Mutations in an antibody Fv against a DUF3558 domain-containing protein

The target is a DUF3558 domain-containing protein from Amycolatopsis: MSALAAATVASLVACSGGGAADNNSSPSSSAPDASSSSADPSLKVPAPLPTQELLSDPCSALTDAQLADIGLAPPGKVSQGPPDLCGWSASTIPENRVNVGAVPQNKGGISDIYDQKAQQAYFQPVTVNGYPGVLAAADDLRSSGTCSLWVGITDQLAFTVVTMITTGQNKPKTCESAQKIGAAVVTHLKGAA

The starting Fv, numbered sequentially along each chain, is: VH: QVQLVQSGAEVKKPGASVKVSCKASGYTPTMVAYNWMRQAPGQGLEWMGWIFDLIDMTKYADKFQGRVTFTLDTSISTAYMELSRLRSDDTAVYYCARNSWLLPYFQYWGQGTLVTVSS VL: DVVMTQSPLSLPVTLGQPASISCRSSQSLVRGEGVSMLHWYLQKPGQSPQLLIYKASNRASGVPDRFSGSGSGTDFTLKISRVEAEDVGVYYCMQSLELSRTFGQGTKLEIK

The predicted pose of the binder on its target:
């Protein structure tokens, strides 16, 4: 009864194609069928989180209390996309910055990020406050203090956290910081439910 | 259907600077990098570097370090490459191209800008 | 930097015949699960380059089936099963394993 897992469908049969389907346009699931399962149950969210606030204003991703706890200075500044992202600077080291926003272009949510696994310079699955996530980017900028985290919050929507920690003791902990911020975003979204 | 449209051809004297623009038509998504390449007459493609403006980071090829500066003005969806202290061997067609955060190859290319450096 | 070396640099081909272009890197381009970070571009006369093949073997959108890429690690091949007049141009391989991208020297394909 894995019919939906047969979104693959690759399988079967269907071979006509053979891999011609992959066009690389966006991180959509047009990726080649490497005999992988396209419907990994571990990527389903445990319960969908509310998305409307985050989609309409990425700066709502973290409350002022959370920003203070993390050491980020309000107000955030929106970089208009797509995707739209909110940026904050660290309170004591303004060169250190974080960007957060939902990525509705990835219609399969976190699964679309996983479909791009093979071309990432790093790809580390993580769990963020009970939700499926991954640290991943096509270029490895972690030694320069930049890390990106992707977190699924519905089966069709993920958000990203990009940290840029170029100065200070937390530079080697940029990915750790991204995960802490992602967990705070999930906590906020749970409370908004 | 992103199109990258570059500024027009330029003629410069040695020692001058040139600034080439690359405007994205339609949407300019966040989380992209703009890359600059050049191609001297009869020669191959040479990567000059990239800019990820979202994170204020640039990478320049060693050969151009100290002479090239990349900037991005997101309000008008335009990337810039400025090359200073021009020499005659900087005569080339300069291209911009774009990749996204998760896709490391160049899907979209500008039409190229000829820069001629002559006395 | 990763050095990319193409051969041949000039490739005259009779219309309708196959063509093959080699690209070699100074170090392995394999990442993670065996995927090679090697891409091919075609620059037709008077045009900017366009993506042809990505990740060694995947055709970009709109690229005809007569183009195929193969290879892994350090040795890669682009093949055209039946050359057509529109295939004239310069073919470049490029690596994206490292932050600093590098291109091969280019292979100029001409109809003889």
């Amino acid at each position: 009864m894995s019919a939906l897992a047969a979104a693959t469908v690759a399988s079967l049969v269907a071979c006509s194609g053979g891999g011609a389907a992959d066009n690389n346009s966006s991180p959509s699931s047009s990726a080649p069928d490497a005999s992988s399962s396209s419907a990994d149950p571990s990527l389903k969210v445990p319960a969908p989180l509310p998305t409307q606030e985050l989609l309409s204003d990425p700066c709502s991703a973290l409350t002022d209390a959370q920003l203070a706890d993390i050491g980020l200075a309000p107000p955030g500044k929106v970089s208009q996309g797509p995707p739209d992202l909110c940026g904050w600077s660290a309170s004591t080291i303004p060169e250190n910055r974080v960007n957060v926003g939902a990525v509705p272009q990835n219609k399969g949510g976190i699964s679309d990020i996983y479909d791009q696994k093979a071309q990432q310079a790093y790809f580390q699955p993580v769990t963020v406050n009970g939700y499926p996530g991954v640290l991943a980017a096509a270029d490895d900028l972690r030694s320069s203090g930049t890390c990106s985290l992707w977190v699924g919050i519905t089966d069709q929507l993920a958000f990203t956290v990009v940290t840029m920690i170029t100065t200070g003791q937390n530079k080697p902990k940029t990915c750790e910081s991204a995960q802490k911020i992602g967990a705070a975003v999930v906590t906020h979204l749970k409370g908004a439910a | 259907q992103v199109q990258l449209v570059q500024s027009g051809a330029e003629v410069k004297k040695p020692g001058a600077s040139v600034k080439v623009s690359c405007k994205a038509s339609g949407y300019t998504p966040t989380m992209v990098a703009y890359n600059w390449m050049r191609q001297a007459p009869g020669q191959g493609l040479e990567w000059m570097g990239w800019i990820f403006d979202l994170i204020d980071m640039t990478k320049y090829a060693d050969k151009f370090q100290g002479r090239v500066t990349f900037t991005l003005d997101t309000s008008i969806s335009t990337a810039y490459m400025e090359l200073s202290r021009l020499r005659s061997d900087d005569t080339a067609v300069y291209y911009c191209a774009r990749n996204s955060w998760l896709l490391p190859y160049f899907q979209y290319w500008g039409q190229g800008t000829l820069v001629t450096v002559s006395s | 930097d990763v050095v990319m070396t193409q051969s041949p640099l000039s490739l005259p081909v009779t219309l309708g015949q196959p063509a093959s272009i080699s690209c070699r890197s100074s170090q392995s381009l394999v990442r993670g699960e065996g995927v090679s970070m090697l891409h091919w571009y075609l620059q037709k006369p008077g045009q900017s380059p366009q993506l042809l093949i990505y990740k060694a073997s995947n055709r970009a959108s709109g690229v005809p089936d007569r183009f195929s890429g193969s290879g892994s690690g350090t040795d890669f091949t682009l093949k055209i099963s039946r050359v057509e007049a529109e295939d004239v141009g310069v073919y470049y391989c490029m690596q994206s394993l490292e932050l600093s991208r590098t291109f091969g020297q280019g292979t100029k394909l001409e109809i003889k």

All structures and mutation effects described here come from computational prediction, and none has been measured.

The first variant changes light-chain Glu33 to Gln and Lys55 to Tyr. Glu33 forms a salt bridge with target Lys117, and Lys55 hydrogen-bonds to target Gln119. Predicted affinity is far lower than for the starting design, which remains the current lead. No reliable binding mode emerges, so one or both polar contacts may help position the light chain.

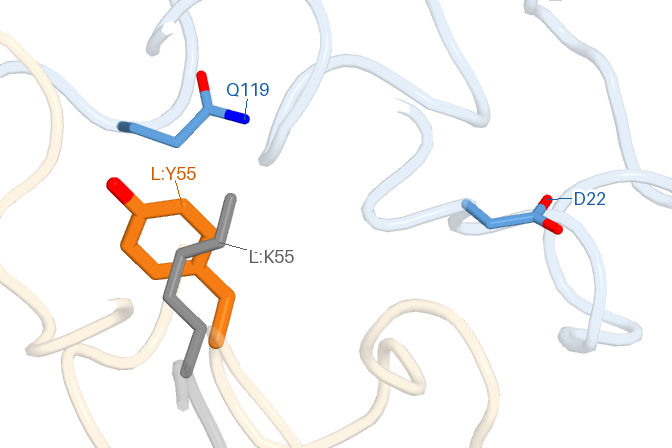
Light-chain Lys55 to Tyr is shown with target Asp22 and Gln119, with the old side chain gray, the new one orange and target residues blue. Only one of the repeated predictions is pictured each time, with dashes for its possible hydrogen bonds; a bond that most other predictions lack is treated as absent in the text.

Heavy-chain Pro29 to Ala is paired with heavy-chain Leu102 to Thr. Pro29 grazes target Pro82, while Leu102 lies against target Ile113, Gln120 and Trp150. The pair is predicted to destabilize the complex. Thr102 keeps a backbone hydrogen bond to Gln120 and bonds to target Gln116, but loses the leucine's packing. That loss is a plausible cause, though Ala29 may contribute.

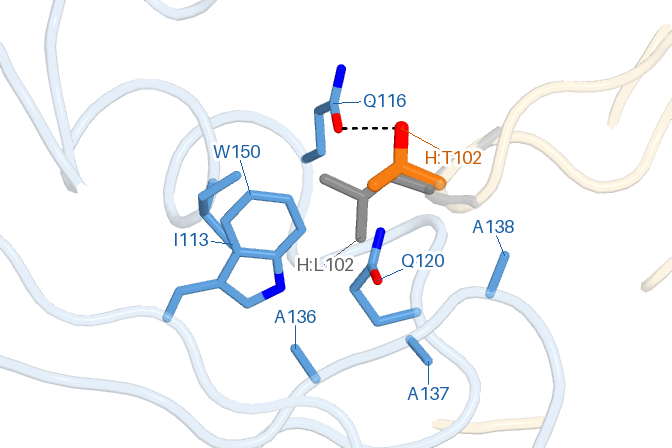
Heavy-chain Leu102 to Thr is shown with target Ile113, Gln116, Gln120 and Trp150.

Heavy-chain Met57 to Leu replaces a side chain resting on target Leu141. The mutation is computed to be unfavorable. Leu57 only brushes target Leu141, Thr146 and Met164, and the Fv shifts, losing contacts at target Gly81 and Pro82. The branched leucine may lack methionine's reach.

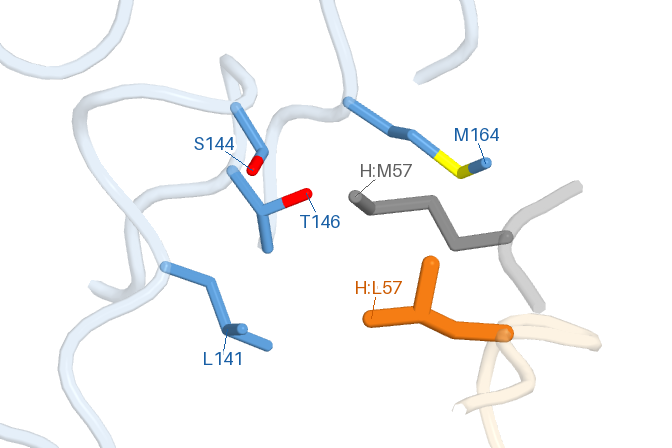
Heavy-chain Met57 to Leu is shown with target Leu141, Ser144, Thr146 and Met164.

Light-chain Arg101 to Gly changes the salt-bridge partner of target Asp139. Predicted affinity falls sharply, and the Fv cannot be placed with confidence. Glycine cannot pair with the carboxylate, which suggests that the salt bridge is an anchor.

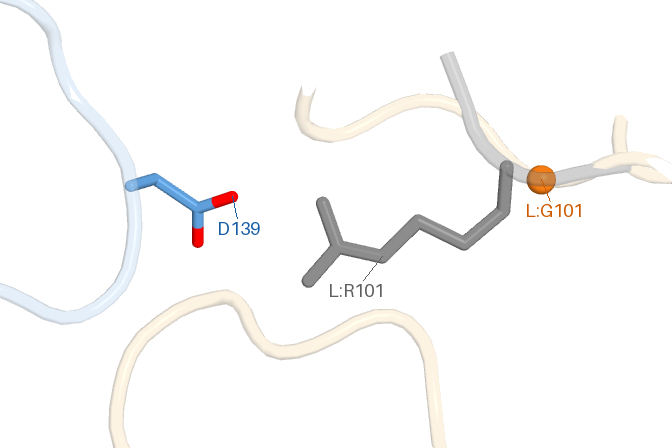
Light-chain Arg101 to Gly is overlaid on the current lead's pose beside target Asp139.

Heavy-chain Tyr27 to Phe removes the hydroxyl from a ring lying against target Pro82. Predicted affinity is lower. Phe27 still meets Pro82 in a shifted pose, so the contacts do not explain the result.

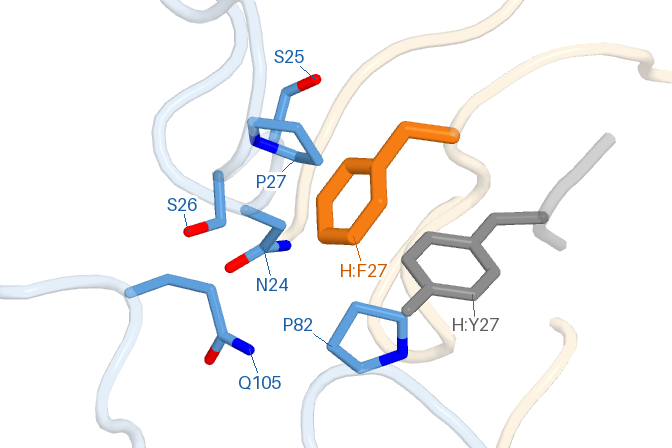
Heavy-chain Tyr27 to Phe is shown with target residues including Pro82 and Gln105.

Heavy-chain Trp101 to Arg replaces an indole that sits against target Ala137, Thr146, Ser148 and Val162 and hydrogen-bonds to Ser148. This is predicted to destabilize the complex. The arginine keeps the backbone bond to target Ala138, touches target Trp150 and Val162, and bonds to target Thr160. A flexible, charged side chain probably suits this uncharged surface less well than a broad ring.

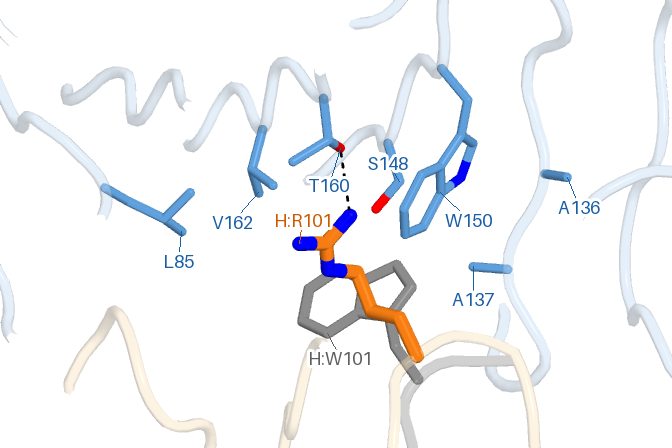
Heavy-chain Trp101 to Arg is shown with target Ala137, Ser148, Trp150, Thr160 and Val162.

The next variant combines heavy-chain Met31 to Asn with light-chain Leu99 to Tyr. Met31 contacts target Pro83, Leu85, Trp150 and Thr160, and Leu99 contacts target Asp139 and Leu141. The combination is computed to be strongly unfavorable and yields no dependable pose. Asparagine may be too short and polar for its largely hydrophobic site, or tyrosine too bulky for its own.

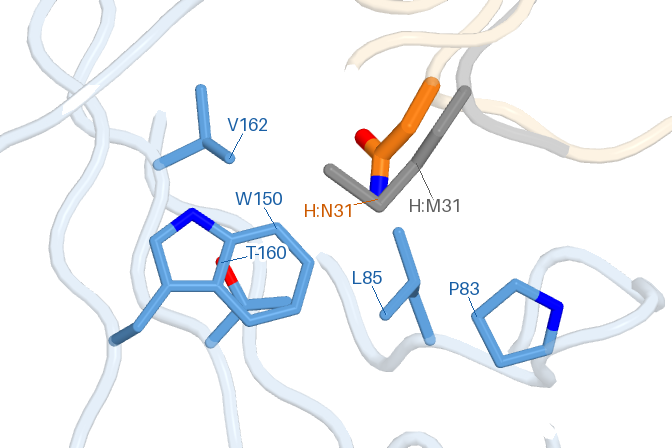
Heavy-chain Met31 to Asn is shown with target Pro83, Leu85, Trp150 and Thr160.

Heavy-chain Leu54 to Asp alters a contact with target Leu85 and Asn99. Predicted affinity is much lower, and the binding mode becomes uncertain. The cost of burying a carboxylate beside Leu85 is a likely reason.

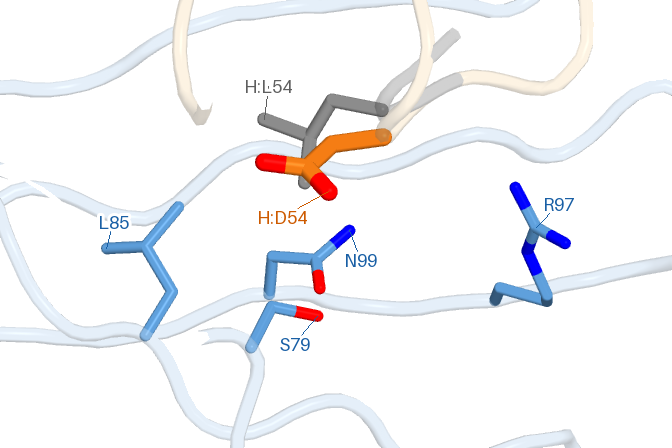
Heavy-chain Leu54 to Asp is shown with target Ser79, Leu85, Arg97 and Asn99.

Heavy-chain Leu54 to Gln puts an amide at the same site by target Leu85 and Asn99. It is predicted to stabilize the complex, and this variant becomes the current lead. Gln54 still touches Leu85 and hydrogen-bonds to target Ser79 and to the backbone of Ser79 and Pro83. As the Fv shifts, heavy-chain Thr28 and Met31 take over from Tyr27 and Thr30 at target Pro82. Longer than aspartate and uncharged, glutamine appears to reach polar partners while preserving packing.

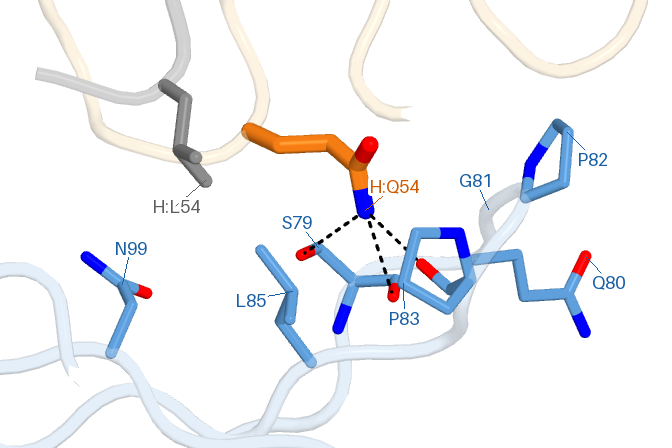
Heavy-chain Leu54 to Gln is shown with target Ser79, Pro83, Leu85 and Asn99.

On this background, heavy-chain Leu102 to Ile accompanies heavy-chain Leu103 to Thr. Leu102 contacts target Ile113, Gln116, Gln120 and Trp150, while Leu103 skims target Gln116, Gln119 and Ala138. Predicted affinity is far lower. Ile102 misses Ile113, Thr103 stays peripheral, and heavy-chain Met31 loses its backbone bond to target Pro82 and its contact with Trp150. Adjacent beta-branched residues may fit this loop poorly, but their effects cannot be separated.

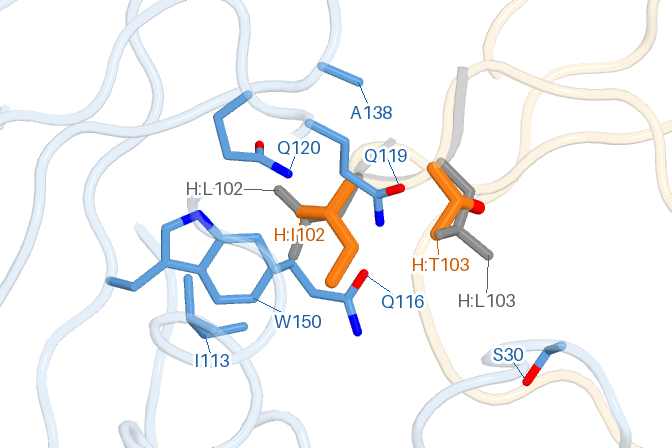
Heavy-chain Leu102 to Ile and Leu103 to Thr are shown with target Ile113, Gln116, Gln119, Gln120 and Trp150.

Another variant joins heavy-chain Pro29 to Met, at the edge of target Pro82, with light-chain Arg101 to Tyr, at the salt bridge to target Asp139. It is predicted to destabilize the complex greatly. Met29 makes little contact, and Tyr101 hydrogen-bonds to Asp139. Together with the glycine result, this suggests that the positive charge matters, although losing the proline could also be costly.

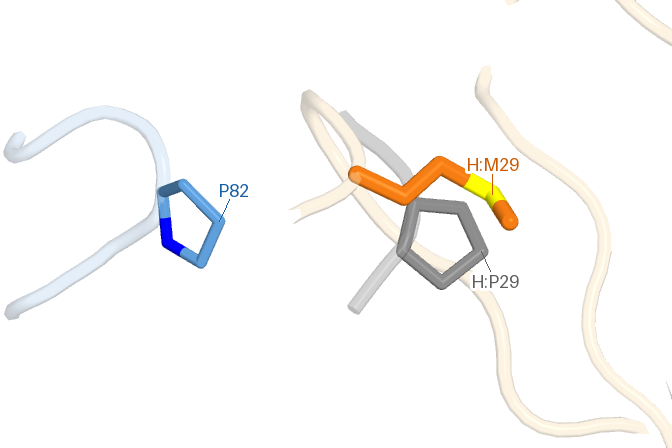
Heavy-chain Pro29 to Met is shown with target Pro82.

Heavy-chain Met31 to Val comes with heavy-chain Tyr105 to Trp. Met31 bonds through its backbone to target Pro82 and reaches target Pro83, Trp150 and Thr160, while Tyr105 grazes target Gln119. The pair is computed to be very unfavorable. Trp105 settles against Gln119, but Val31 retains only a glancing contact with Pro82. Valine is plausibly too short, though the tryptophan may share responsibility.

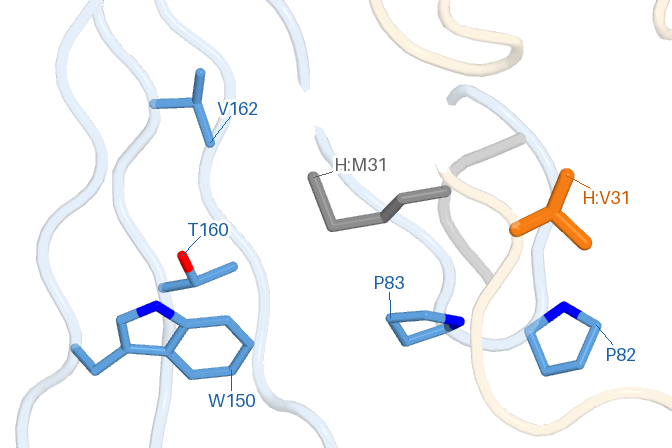
Heavy-chain Met31 to Val is shown with target Pro82, Pro83, Trp150 and Thr160.

Heavy-chain Thr30 to Ile is combined with heavy-chain Ala33 to Leu. Thr30 lies loosely near target Pro82, Pro83, Val103, Gln105 and Asn106, and Ala33 has no persistent target contact. Predicted affinity is higher, and both mutations join Gln54 in the current lead. Ile30 fits against Val103 and Gln105, and Gln54 gains a bond from its backbone to target Ser79. The added nonpolar contact may explain the gain, but Leu33, still off the interface, could act by shaping the loop.

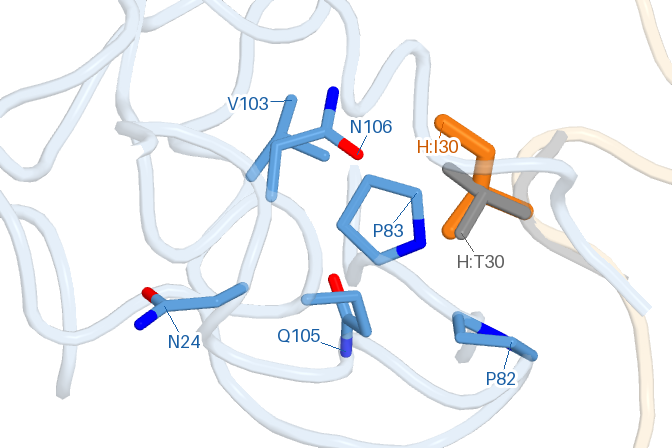
Heavy-chain Thr30 to Ile is shown with target Pro82, Pro83, Val103, Gln105 and Asn106.

Heavy-chain Val32 to Leu enlarges a residue with no lasting target contact. Predicted affinity drops steeply. Leu32 also stays off the target, but the pose moves. Heavy-chain Ile30 gains target Pro83 and Trp150, while heavy-chain Thr28 loses target Pro82, heavy-chain Met31 loses target Thr160, and light-chain Met37 loses target Gln119. Position 32 probably supports the loop's shape.

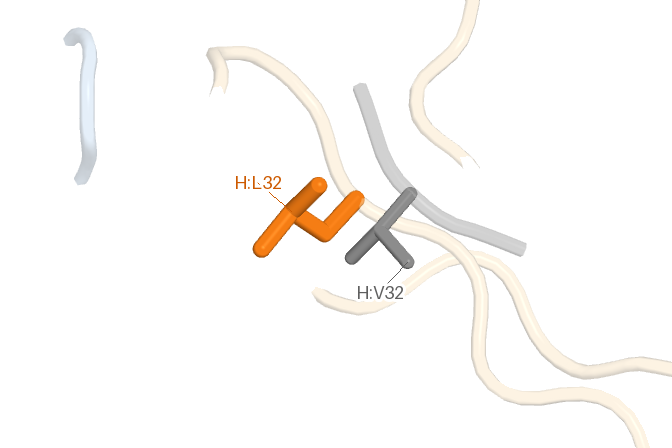
Heavy-chain Val32 to Leu is shown with no target residue near enough to draw.

Heavy-chain Pro104 to Leu is paired with heavy-chain Gln107 to His. Pro104 rests on target Gln119 and Ala138, and Gln107 makes no consistent contact. The variant is computed to be unfavorable. Leu104 keeps only Ala138, His107 adds no contact, and heavy-chain Leu102 loses target Ile113. Proline's rigidity may help hold this loop in place, though it is not tested alone.

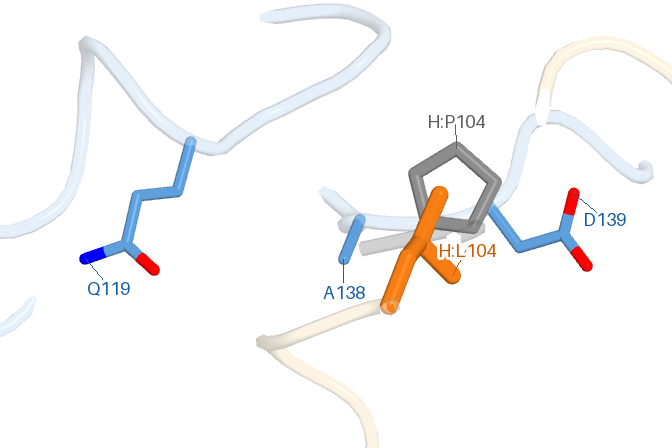
Heavy-chain Pro104 to Leu is shown with target Gln119, Ala138 and Asp139.

Heavy-chain Met31 to Leu is made together with heavy-chain Met57 to Leu. Met31 contacts target Pro83, Trp150 and Thr160, and Met57 now contacts target Thr146 and Met164. Predicted affinity is essentially unchanged, and the current lead is retained. Leu31 keeps Pro83, Trp150 and the backbone bond to target Pro82, trading Thr160 for target Leu85, while Leu57 sits loosely. Since Leu57 alone was computed to be unfavorable, either Leu31 compensates or the newer background tolerates it.

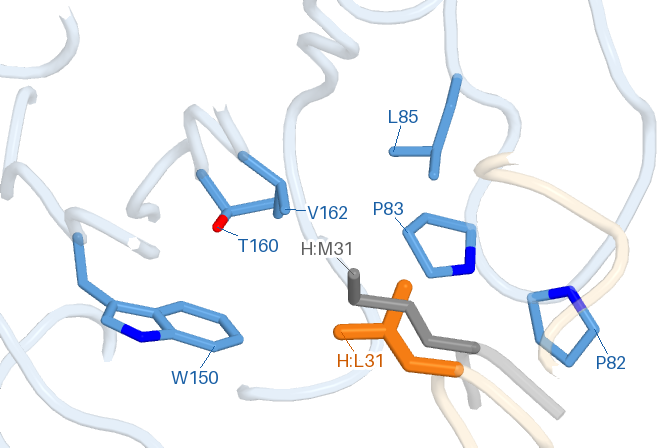
Heavy-chain Met31 to Leu is shown with target Pro82, Pro83, Leu85, Trp150 and Thr160.

The best design carries heavy-chain Thr30 to Ile, Ala33 to Leu and Leu54 to Gln. Its interface is modelled with confidence, and its predicted affinity is far higher than that of the starting Fv. Its sequence is: VH: QVQLVQSGAEVKKPGASVKVSCKASGYTPIMVLYNWMRQAPGQGLEWMGWIFDQIDMTKYADKFQGRVTFTLDTSISTAYMELSRLRSDDTAVYYCARNSWLLPYFQYWGQGTLVTVSS VL: DVVMTQSPLSLPVTLGQPASISCRSSQSLVRGEGVSMLHWYLQKPGQSPQLLIYKASNRASGVPDRFSGSGSGTDFTLKISRVEAEDVGVYYCMQSLELSRTFGQGTKLEIK

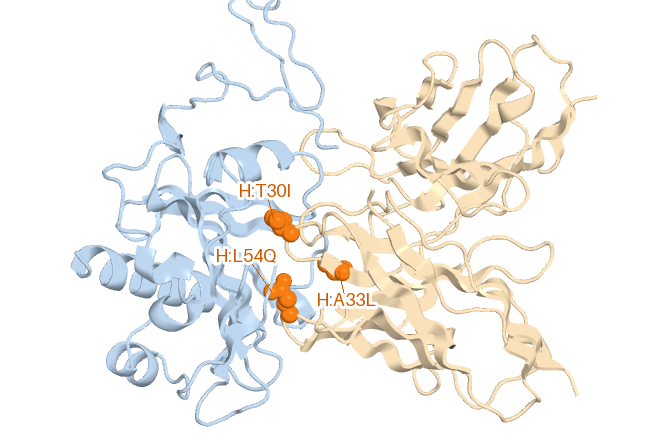
The final complex is shown with the target pale blue, the Fv pale orange and the mutated side chains as orange spheres.

Against this target, the predictions favor a hydrophobic center with specific polar contacts around it. In the center, they favor a long nonpolar side chain at heavy-chain position 31 against target Trp150, heavy-chain Leu102 reaching target Ile113, and heavy-chain Trp101 over target Ala137 and Ser148. Around it, they favor neutral heavy-chain Gln54 bonding to target Ser79, and positive light-chain Arg101 facing target Asp139. Heavy-chain Ile30, beside target Val103, is favored jointly with Leu33. Light-chain Glu33 and Lys55, facing target Lys117 and Gln119, are best kept as a pair.

The predictions argue against aspartate at heavy-chain position 54, arginine at heavy-chain position 101, phenylalanine at heavy-chain position 27 and leucine in place of heavy-chain Val32. Heavy-chain Met57 is a safer choice than leucine. With less certainty, because the evidence comes from paired mutations, they also disfavor short polar or beta-branched residues at heavy-chain positions 31 and 102, and the loss of heavy-chain Pro104.